User: A site on a bacterial DJ-1 family protein mixes greasy side chains with charged and polar ones, across helices and loops. How can a minibinder cover the first kind while satisfying the others?

Target: MVYIILGKGFEPVEAIAPCDILRRGGVDVKLAGIGGKTVEAAHGVTVAADCTVEEIDQNALEMIVLPGGLGGVESILGCQAALDAVKRAWDGGKYVAAICAGPTVLAKLGITAGRRATCYPGCETQMPGTEYTPVQAQQDGKLITGQAPGASFAFGLKLLAALRGEQTAADVAEGMVIRG

Starting binder: GLREQAARIERLHAELQRRVNRLNARAERRRREGELREGRRVQDAAELFGFFLRLSQSFFAYAQAEPSPGKRAEAYRTVIERAQKDLAAIRAFE

A model of the two together, with the target as the first chain:
């Protein structure tokens, strides 16, 4: 099970594109809302989540994903249940992923120090000890990061490749007519 | 000392807030003048630096709760260093 954590003000493309790609690849994905199941994204979009962050099943979890959007990241930073879920997943040897400003949450939890990661340009200043790479998607073991909203497809495909292999990711990319 | 470090953090946060406010005002003026791309560019920067300021304030609050004076001083030094880098970055953007 992959959980994508949605805080008020999240960047919709950074949550929905990975969700779409993972589900096309046969991965079970739940959108997990902070403060309830009705979550206001950035840009005037409202999303119905599948569960709340308190309902995340750590025993079924294989990956947690943190979308960006400055409001969404602030919501995550203000939610101890979300922070605990991420830390427990990482300490349990599970995949932890974040995109755009989302990697700053992982940096606060000490996950990115000594590792390669990408983030929205400028956010690396909030990630001491992290080797910043200005790429669309970066994987360092169980840590997977995406750069920005425009990297959402590359990020989603890297998540899928990590969970189901490169061929599955390539097949989904072809079916979605992703070029590049 | 700890009191001096905390006062320095408060001054850095106040200066960062003033500069974020100036960026927001600049973004609004550009949009009113029909410079929508430049207005959006400046607004995105104001939002990002505002976010960095809120992170710094959160780390400061966490550091203030640390009971060990030695660990608190260490945490304050980290907040100061990050805030100084944020200030340099917002000045360079301006």
């Amino acid at each position: 099970m992959v959980y994508i954590i949605l805080g008020k003000g999240f960047e919709p493309v950074e949550a929905i594109a990975p969700c779409d790609i993972l589900r096309r690849g046969g991965v079970d994905v739940k959108l997990a809302g902070i403060g309830g199941k009705t979550v206001e994204a950035a840009h005037g979009v409202t999303v119905a989540a599948d569960c709340t962050v308190e309902e995340i099943d750590q025993n079924a979890l294989e990956m947690i994903v943190l979308p960006g959007g400055l409001g969404g990241v602030e919501s995550i930073l203000g939610c101890q249940a979300a922070l605990d879920a991420v830390k427990r997943a990482w300490d349990g040897g599970k995949y932890v992923a974040a995109i755009c400003a989302g990697p700053t949450v992982l940096a606060k939890l000490g996950i990115t120090a000594g590792r390669r990661a990408t983030c929205y340009p400028g956010c690396e200043t909030q990630m001491p000890g992290t080797e910043y790479t200005p790429v669309q998607a970066q994987q360092d073991g169980k840590l997977i990061t995406g750069q920005a909203p425009g990297a959402s497809f590359a990020f989603g495909l890297k998540l899928l490749a990590a969970l189901r292999g490169e061929q599955t990711a390539a097949d989904v990319a072809e079916g979605m007519v992703i070029r590049g | 000392g700890l009191r001096e470090q905390a006062a320095r953090i408060e001054r850095l946060h106040a200066e960062l807030q003033r500069r974020v406010n100036r960026l927001n005002a600049r973004a609004e003026r550009r949009r009113r003048e029909g410079e929508l791309r430049e207005g959006r560019r400046v607004q995105d920067a104001a939002e990002l630096f505002g976010f960095f300021l809120r992170l710094s304030q959160s780390f400061f609050a966490y550091a203030q709760a640390e009971p060990s004076p030695g660990k608190r001083a260490e945490a304050y030094r980290t907040v100061i260093e990050r805030a100084q880098k944020d200030l340099a970055a917002i000045r360079a953007f301006e």

Expert: Initially, the binder's second helix sets Phe51 against target Leu70, Val73, Glu74 and Ala101, and Phe52 against target Gly122, Cys123 and Gln126. Binder Arg54, Leu55 and Phe59 meet target Glu74, Gln126 and Lys108, respectively, while Asp86, on the binder's third helix, hydrogen-bonds to target Gln126. All structures and outcomes here come from computation rather than measurement.

User: Is the binder mutant p.Phe51Met + p.Arg54Lys neutral for binding?

Expert: No, it is predicted to be detrimental. It replaces the ring lying against the target's helices and the arginine salt-bridged to target Glu74. The mutant cannot be placed reliably, and neither swap can be blamed alone.

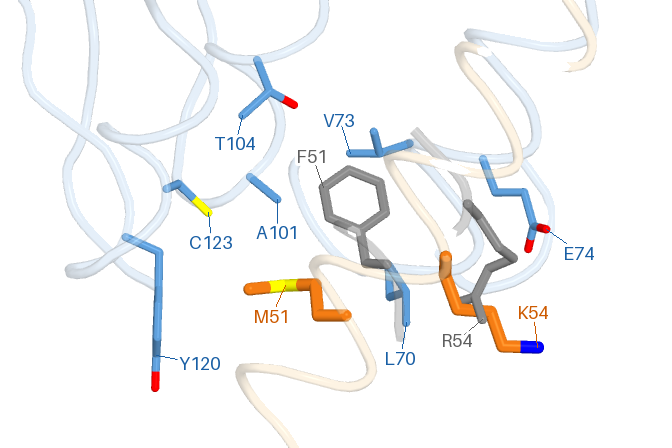
Swaps p.Phe51Met + p.Arg54Lys near target Val73 and Glu74, with old side chains gray, new ones orange and target residues blue. In every panel, a dashed line is a polar contact in that particular model; the description keeps to bonds found in a majority of the models.

User: Is p.Phe52His likely to hurt the interaction?

Expert: Yes, it is expected to. No dependable binding arrangement emerges, but histidine may be too polar for phenylalanine's place against target Gly122 and Cys123.

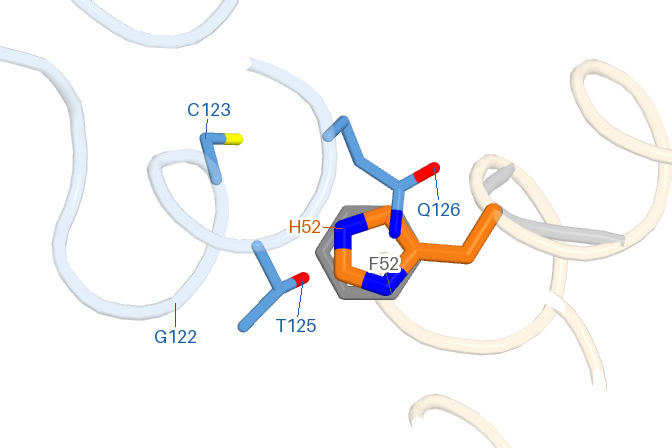
Mutant p.Phe52His laid onto the earlier pose, near target Gly122 and Cys123.

User: What is the net effect of p.Phe51Leu + p.Phe52Val?

Expert: A predicted loss in binding. Both side chains remain greasy but shrink, perhaps covering less of the target. Their new contacts are uncertain, and their effects cannot be separated.

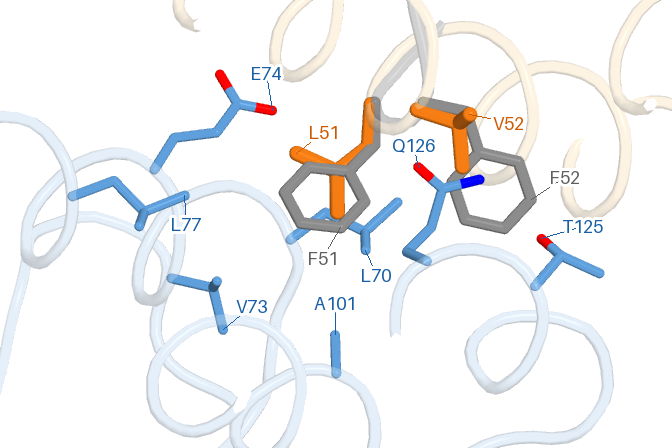
Mutant p.Phe51Leu + p.Phe52Val overlaid on the earlier pose, near target Val73 and Gln126.

User: p.Arg82Gly: keep or toss?

Expert: Either; predicted binding is about the same, so the starting design stays. This third-helix arginine only grazes target Thr125, and glycine makes no lasting contact, so little seems lost.

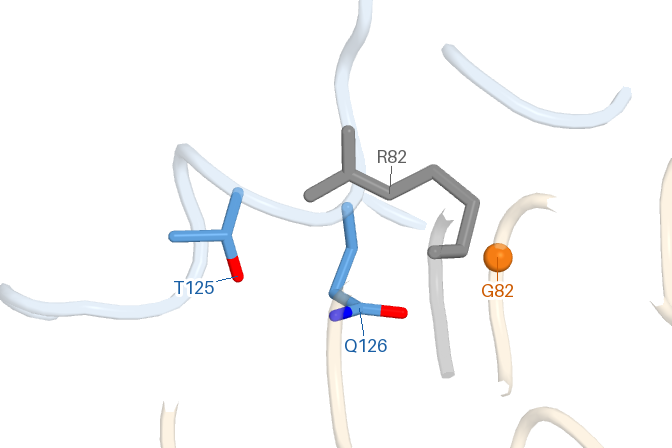
Swap p.Arg82Gly beside target Thr125 and Gln126.

User: Is p.Arg22Ala a neutral change?

Expert: Yes, neutral in the prediction. At this first-helix position, neither arginine nor alanine steadily engages the target.

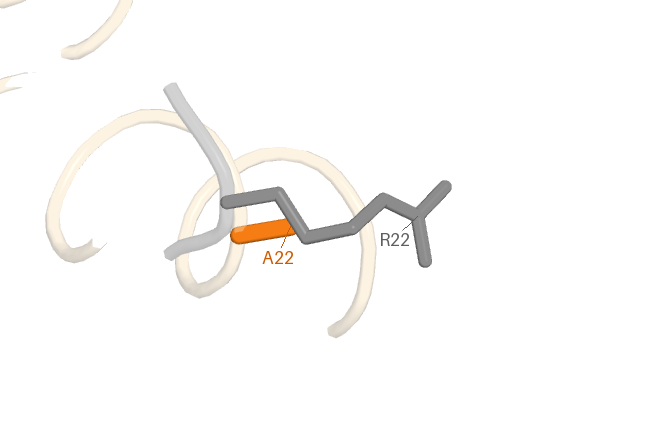
Swap p.Arg22Ala, with no target residue near enough to draw.

User: Would p.Glu47Ile hurt the interaction?

Expert: No, it is expected to stay much the same. Both side chains merely brush target Leu70 from the second helix, so the added greasiness apparently finds little to cover.

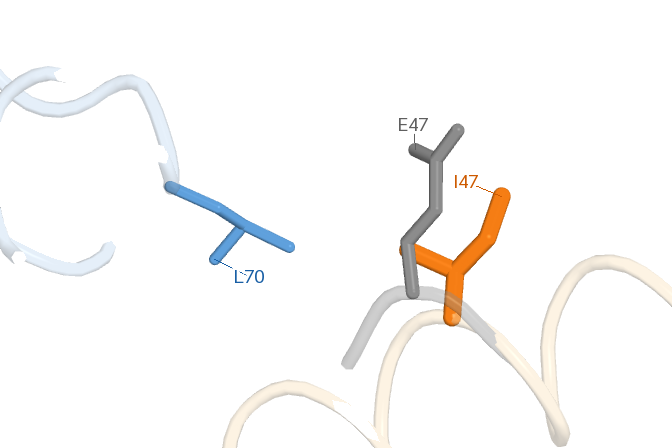
Swap p.Glu47Ile beside target Leu70.

User: What does p.Phe51Tyr + p.Arg82Gly do overall?

Expert: It has no net predicted effect, and is not carried forward. Tyrosine retains packing against target Leu70, Val73 and Ala101, loses it against Glu74, and hydrogen-bonds to Thr104. Binder Leu55 gains target Leu77, while Gly82 loses the faint touch on target Thr125. Gains and losses may balance.

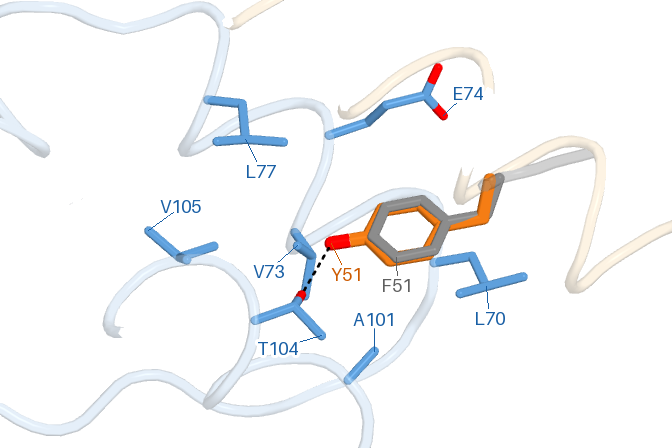
Swap p.Phe51Tyr among target Leu70, Val73, Ala101 and Thr104.

User: Keep or toss p.Phe51Ile + p.Arg82Asn?

Expert: Toss; modelled binding worsens, with no trustworthy placement. Branched isoleucine may fit poorly where the flat ring lies. Binder position 82 tolerates glycine, which points toward isoleucine as the cause, but asparagine is untested alone.

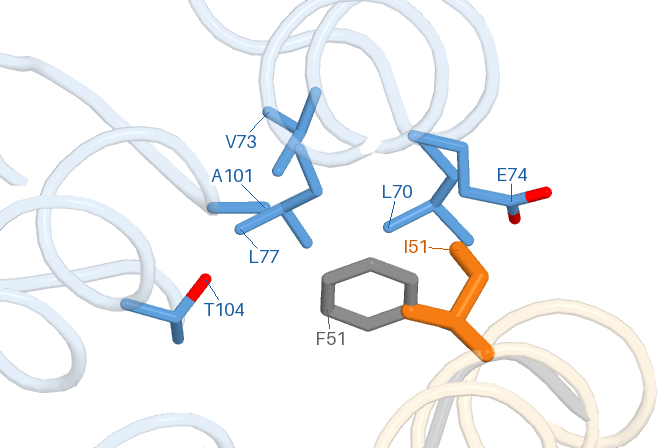
Swap p.Phe51Ile laid onto the earlier pose, near target Val73 and Ala101.

User: Is p.Phe52Trp neutral as far as binding goes?

Expert: No, it is computed to be detrimental. Its contacts are unresolved, though the double ring may be too bulky for the space beside target Gly122 and Cys123.

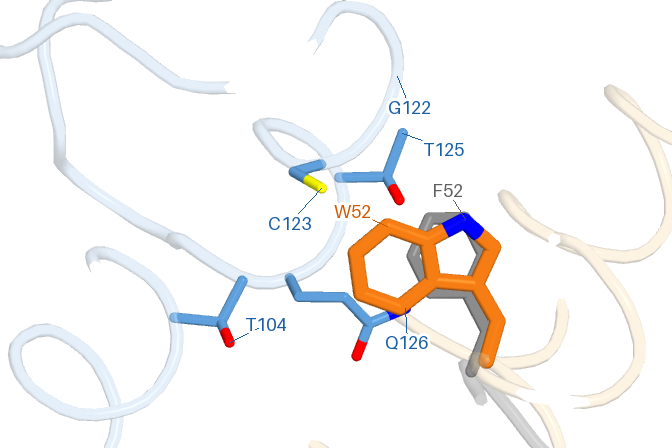
Swap p.Phe52Trp near target Gly122, Cys123 and Gln126.

User: Is p.Phe52Gln + p.Leu55Asn likely to weaken the interaction?

Expert: Yes, that is the prediction. Two greasy side chains resting against target Gln126 become amides, which are costly to bury without hydrogen-bond partners. That explanation is tentative, since the mutant has no well-defined fit.

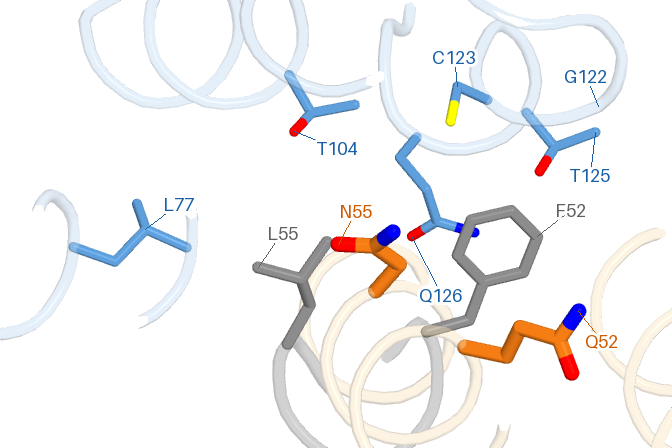
Swaps p.Phe52Gln + p.Leu55Asn near target Cys123 and Gln126.

User: What is the net effect of p.Phe59Trp + p.Arg82Gly?

Expert: A predicted gain in binding, making this the best design so far, with both swaps carried forward. Where phenylalanine meets only target Lys108, tryptophan also covers Ala107 and Pro128 and hydrogen-bonds to the Gln126 backbone. Binder Ser56, Thr78 and Lys85 gain contacts with target Gln126, Pro128 and Thr125, respectively, although binder Phe52 loses Gln126. Binder Gly82 only skims target Thr125 and is neutral alone, so tryptophan's broader ring and NH donor probably explain the gain.

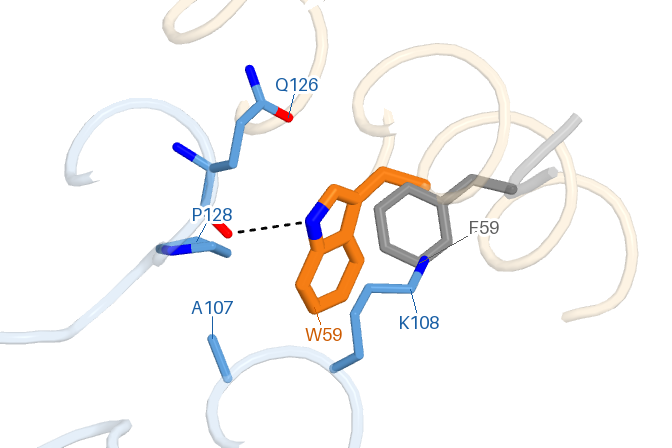
Swap p.Phe59Trp among target Ala107, Lys108, Gln126 and Pro128.

User: On that design, p.Leu48Gln + p.Gln84Arg: keep or toss?

Expert: Toss; predicted binding worsens. Binder position 48 trades packing against target Tyr120 for a hydrogen bond to the Pro121 backbone, and binder Ser56 and Ser58 lose hydrogen bonds to target Gln126 and Lys108. Binder position 84 has no stable contact either way. One new bond plausibly cannot repay those losses.

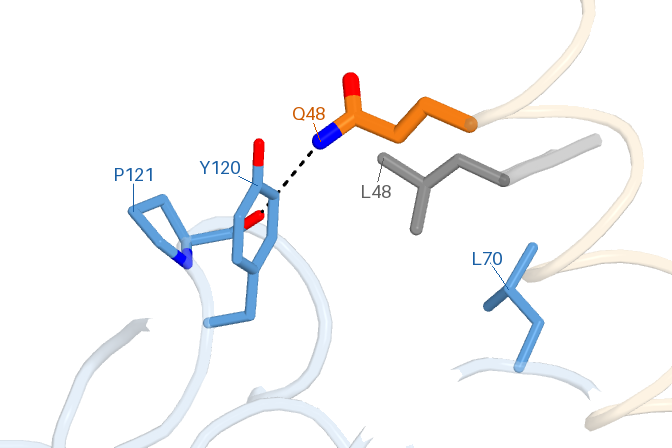
Swap p.Leu48Gln beside target Tyr120 and Pro121.

User: Is p.Phe51Trp + p.Leu55Val neutral?

Expert: No, it is predicted to be strongly detrimental. Tryptophan may crowd the target's helices, and valine may fall short of target Thr104 and Gln126, which leucine reaches. Without a credible bound structure, both ideas remain conjecture.

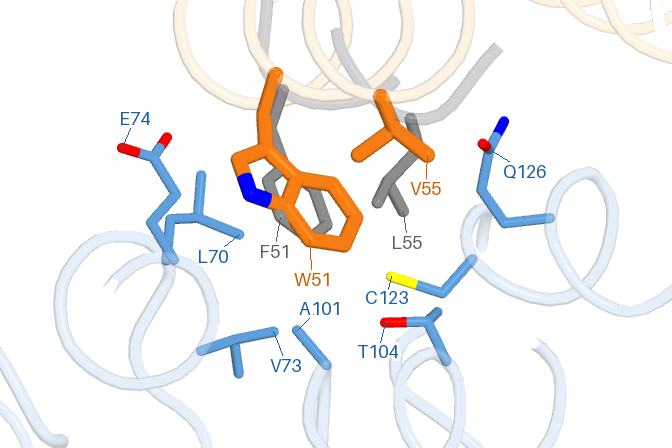
Swaps p.Phe51Trp + p.Leu55Val near target Val73, Thr104 and Gln126.

User: Would p.Glu47Arg + p.Asp86Glu hurt binding?

Expert: Yes, a loss is expected. Binder Asp86 hydrogen-bonds to target Thr125 and Gln126, whereas glutamate hardly touches them, perhaps because its extra carbon misplaces the carboxylate. Binder position 47 still only grazes target Leu70, and binder Phe52 regains target Gln126. Neither swap is tested alone.

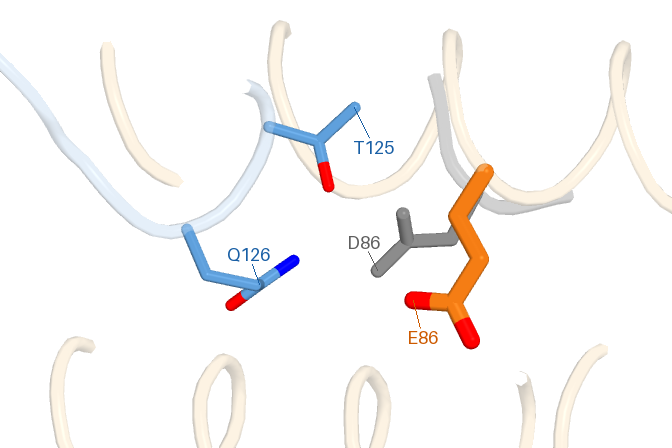
Swap p.Asp86Glu beside target Thr125 and Gln126.

User: What is the net effect of p.Phe52Leu on the best design so far?

Expert: A large predicted gain in binding, so it is carried forward. Leucine keeps target Cys123, gives up Gly122 and picks up Gln126, while binder Phe51 now reaches target Thr104. A compact, greasy side chain may let the helix settle more snugly.

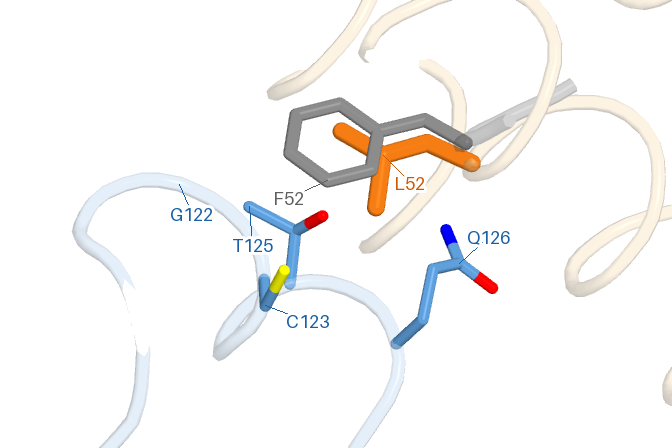
Swap p.Phe52Leu near target Gly122, Cys123 and Gln126.

User: p.Tyr62Asp + p.Ala89Asn: keep or toss?

Expert: Keep both; predicted binding improves. On the second helix, aspartate replaces tyrosine's packing against target Lys108 with a salt bridge. On the third, asparagine lightly touches target Thr125, where alanine has no steady contact. Charge pairing is a plausible cause, though neither swap is isolated.

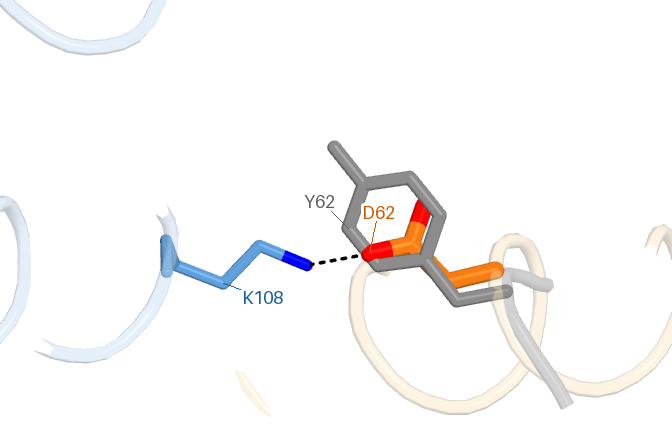
Swap p.Tyr62Asp beside target Lys108.

User: Which design ranks highest, and what does this target want?

Expert: The best carries p.Phe52Leu + p.Phe59Trp + p.Tyr62Asp + p.Arg82Gly + p.Ala89Asn and is predicted to bind far better than the start, with a confidently modelled interface.

Final binder: GLREQAARIERLHAELQRRVNRLNARAERRRREGELREGRRVQDAAELFGFLLRLSQSWFADAQAEPSPGKRAEAYRTVIEGAQKDLANIRAFE

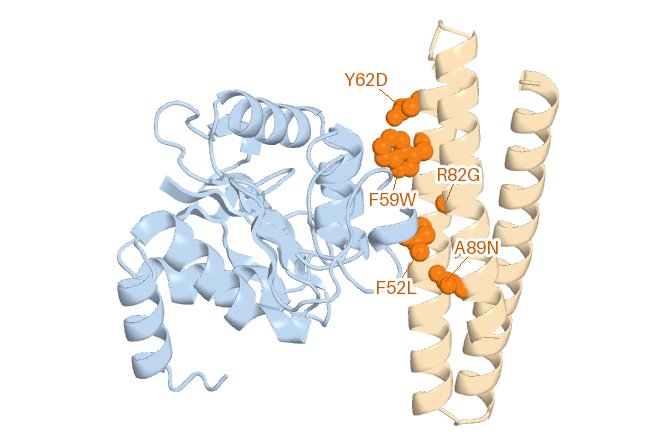
The final complex, with the target pale blue, the binder pale orange and side chains differing from the start as orange spheres.

The predictions favor an interface carried by the binder's second helix. Its greasy center has Leu48 against target Tyr120, Phe51 against the helical patch around target Val73, and Leu52 and Leu55 beside target Gln126. Tyrosine appears tolerated at binder position 51. Binder Trp59 supplies both broad packing and a hydrogen bond to the target backbone.

Around that center, they favor matched polar partners: binder Arg54 with target Glu74, binder Asp62 with target Lys108, and the binder's short Asp86 with target Thr125 and Gln126. Binder positions 22, 47 and 82 seem indifferent to the single swaps tried.

They disfavor histidine or tryptophan at binder position 52. Less certainly, because the swaps come in pairs, they also disfavor replacing the single ring at 51, shrinking Leu55, making 48 or 55 polar, and lengthening Asp86.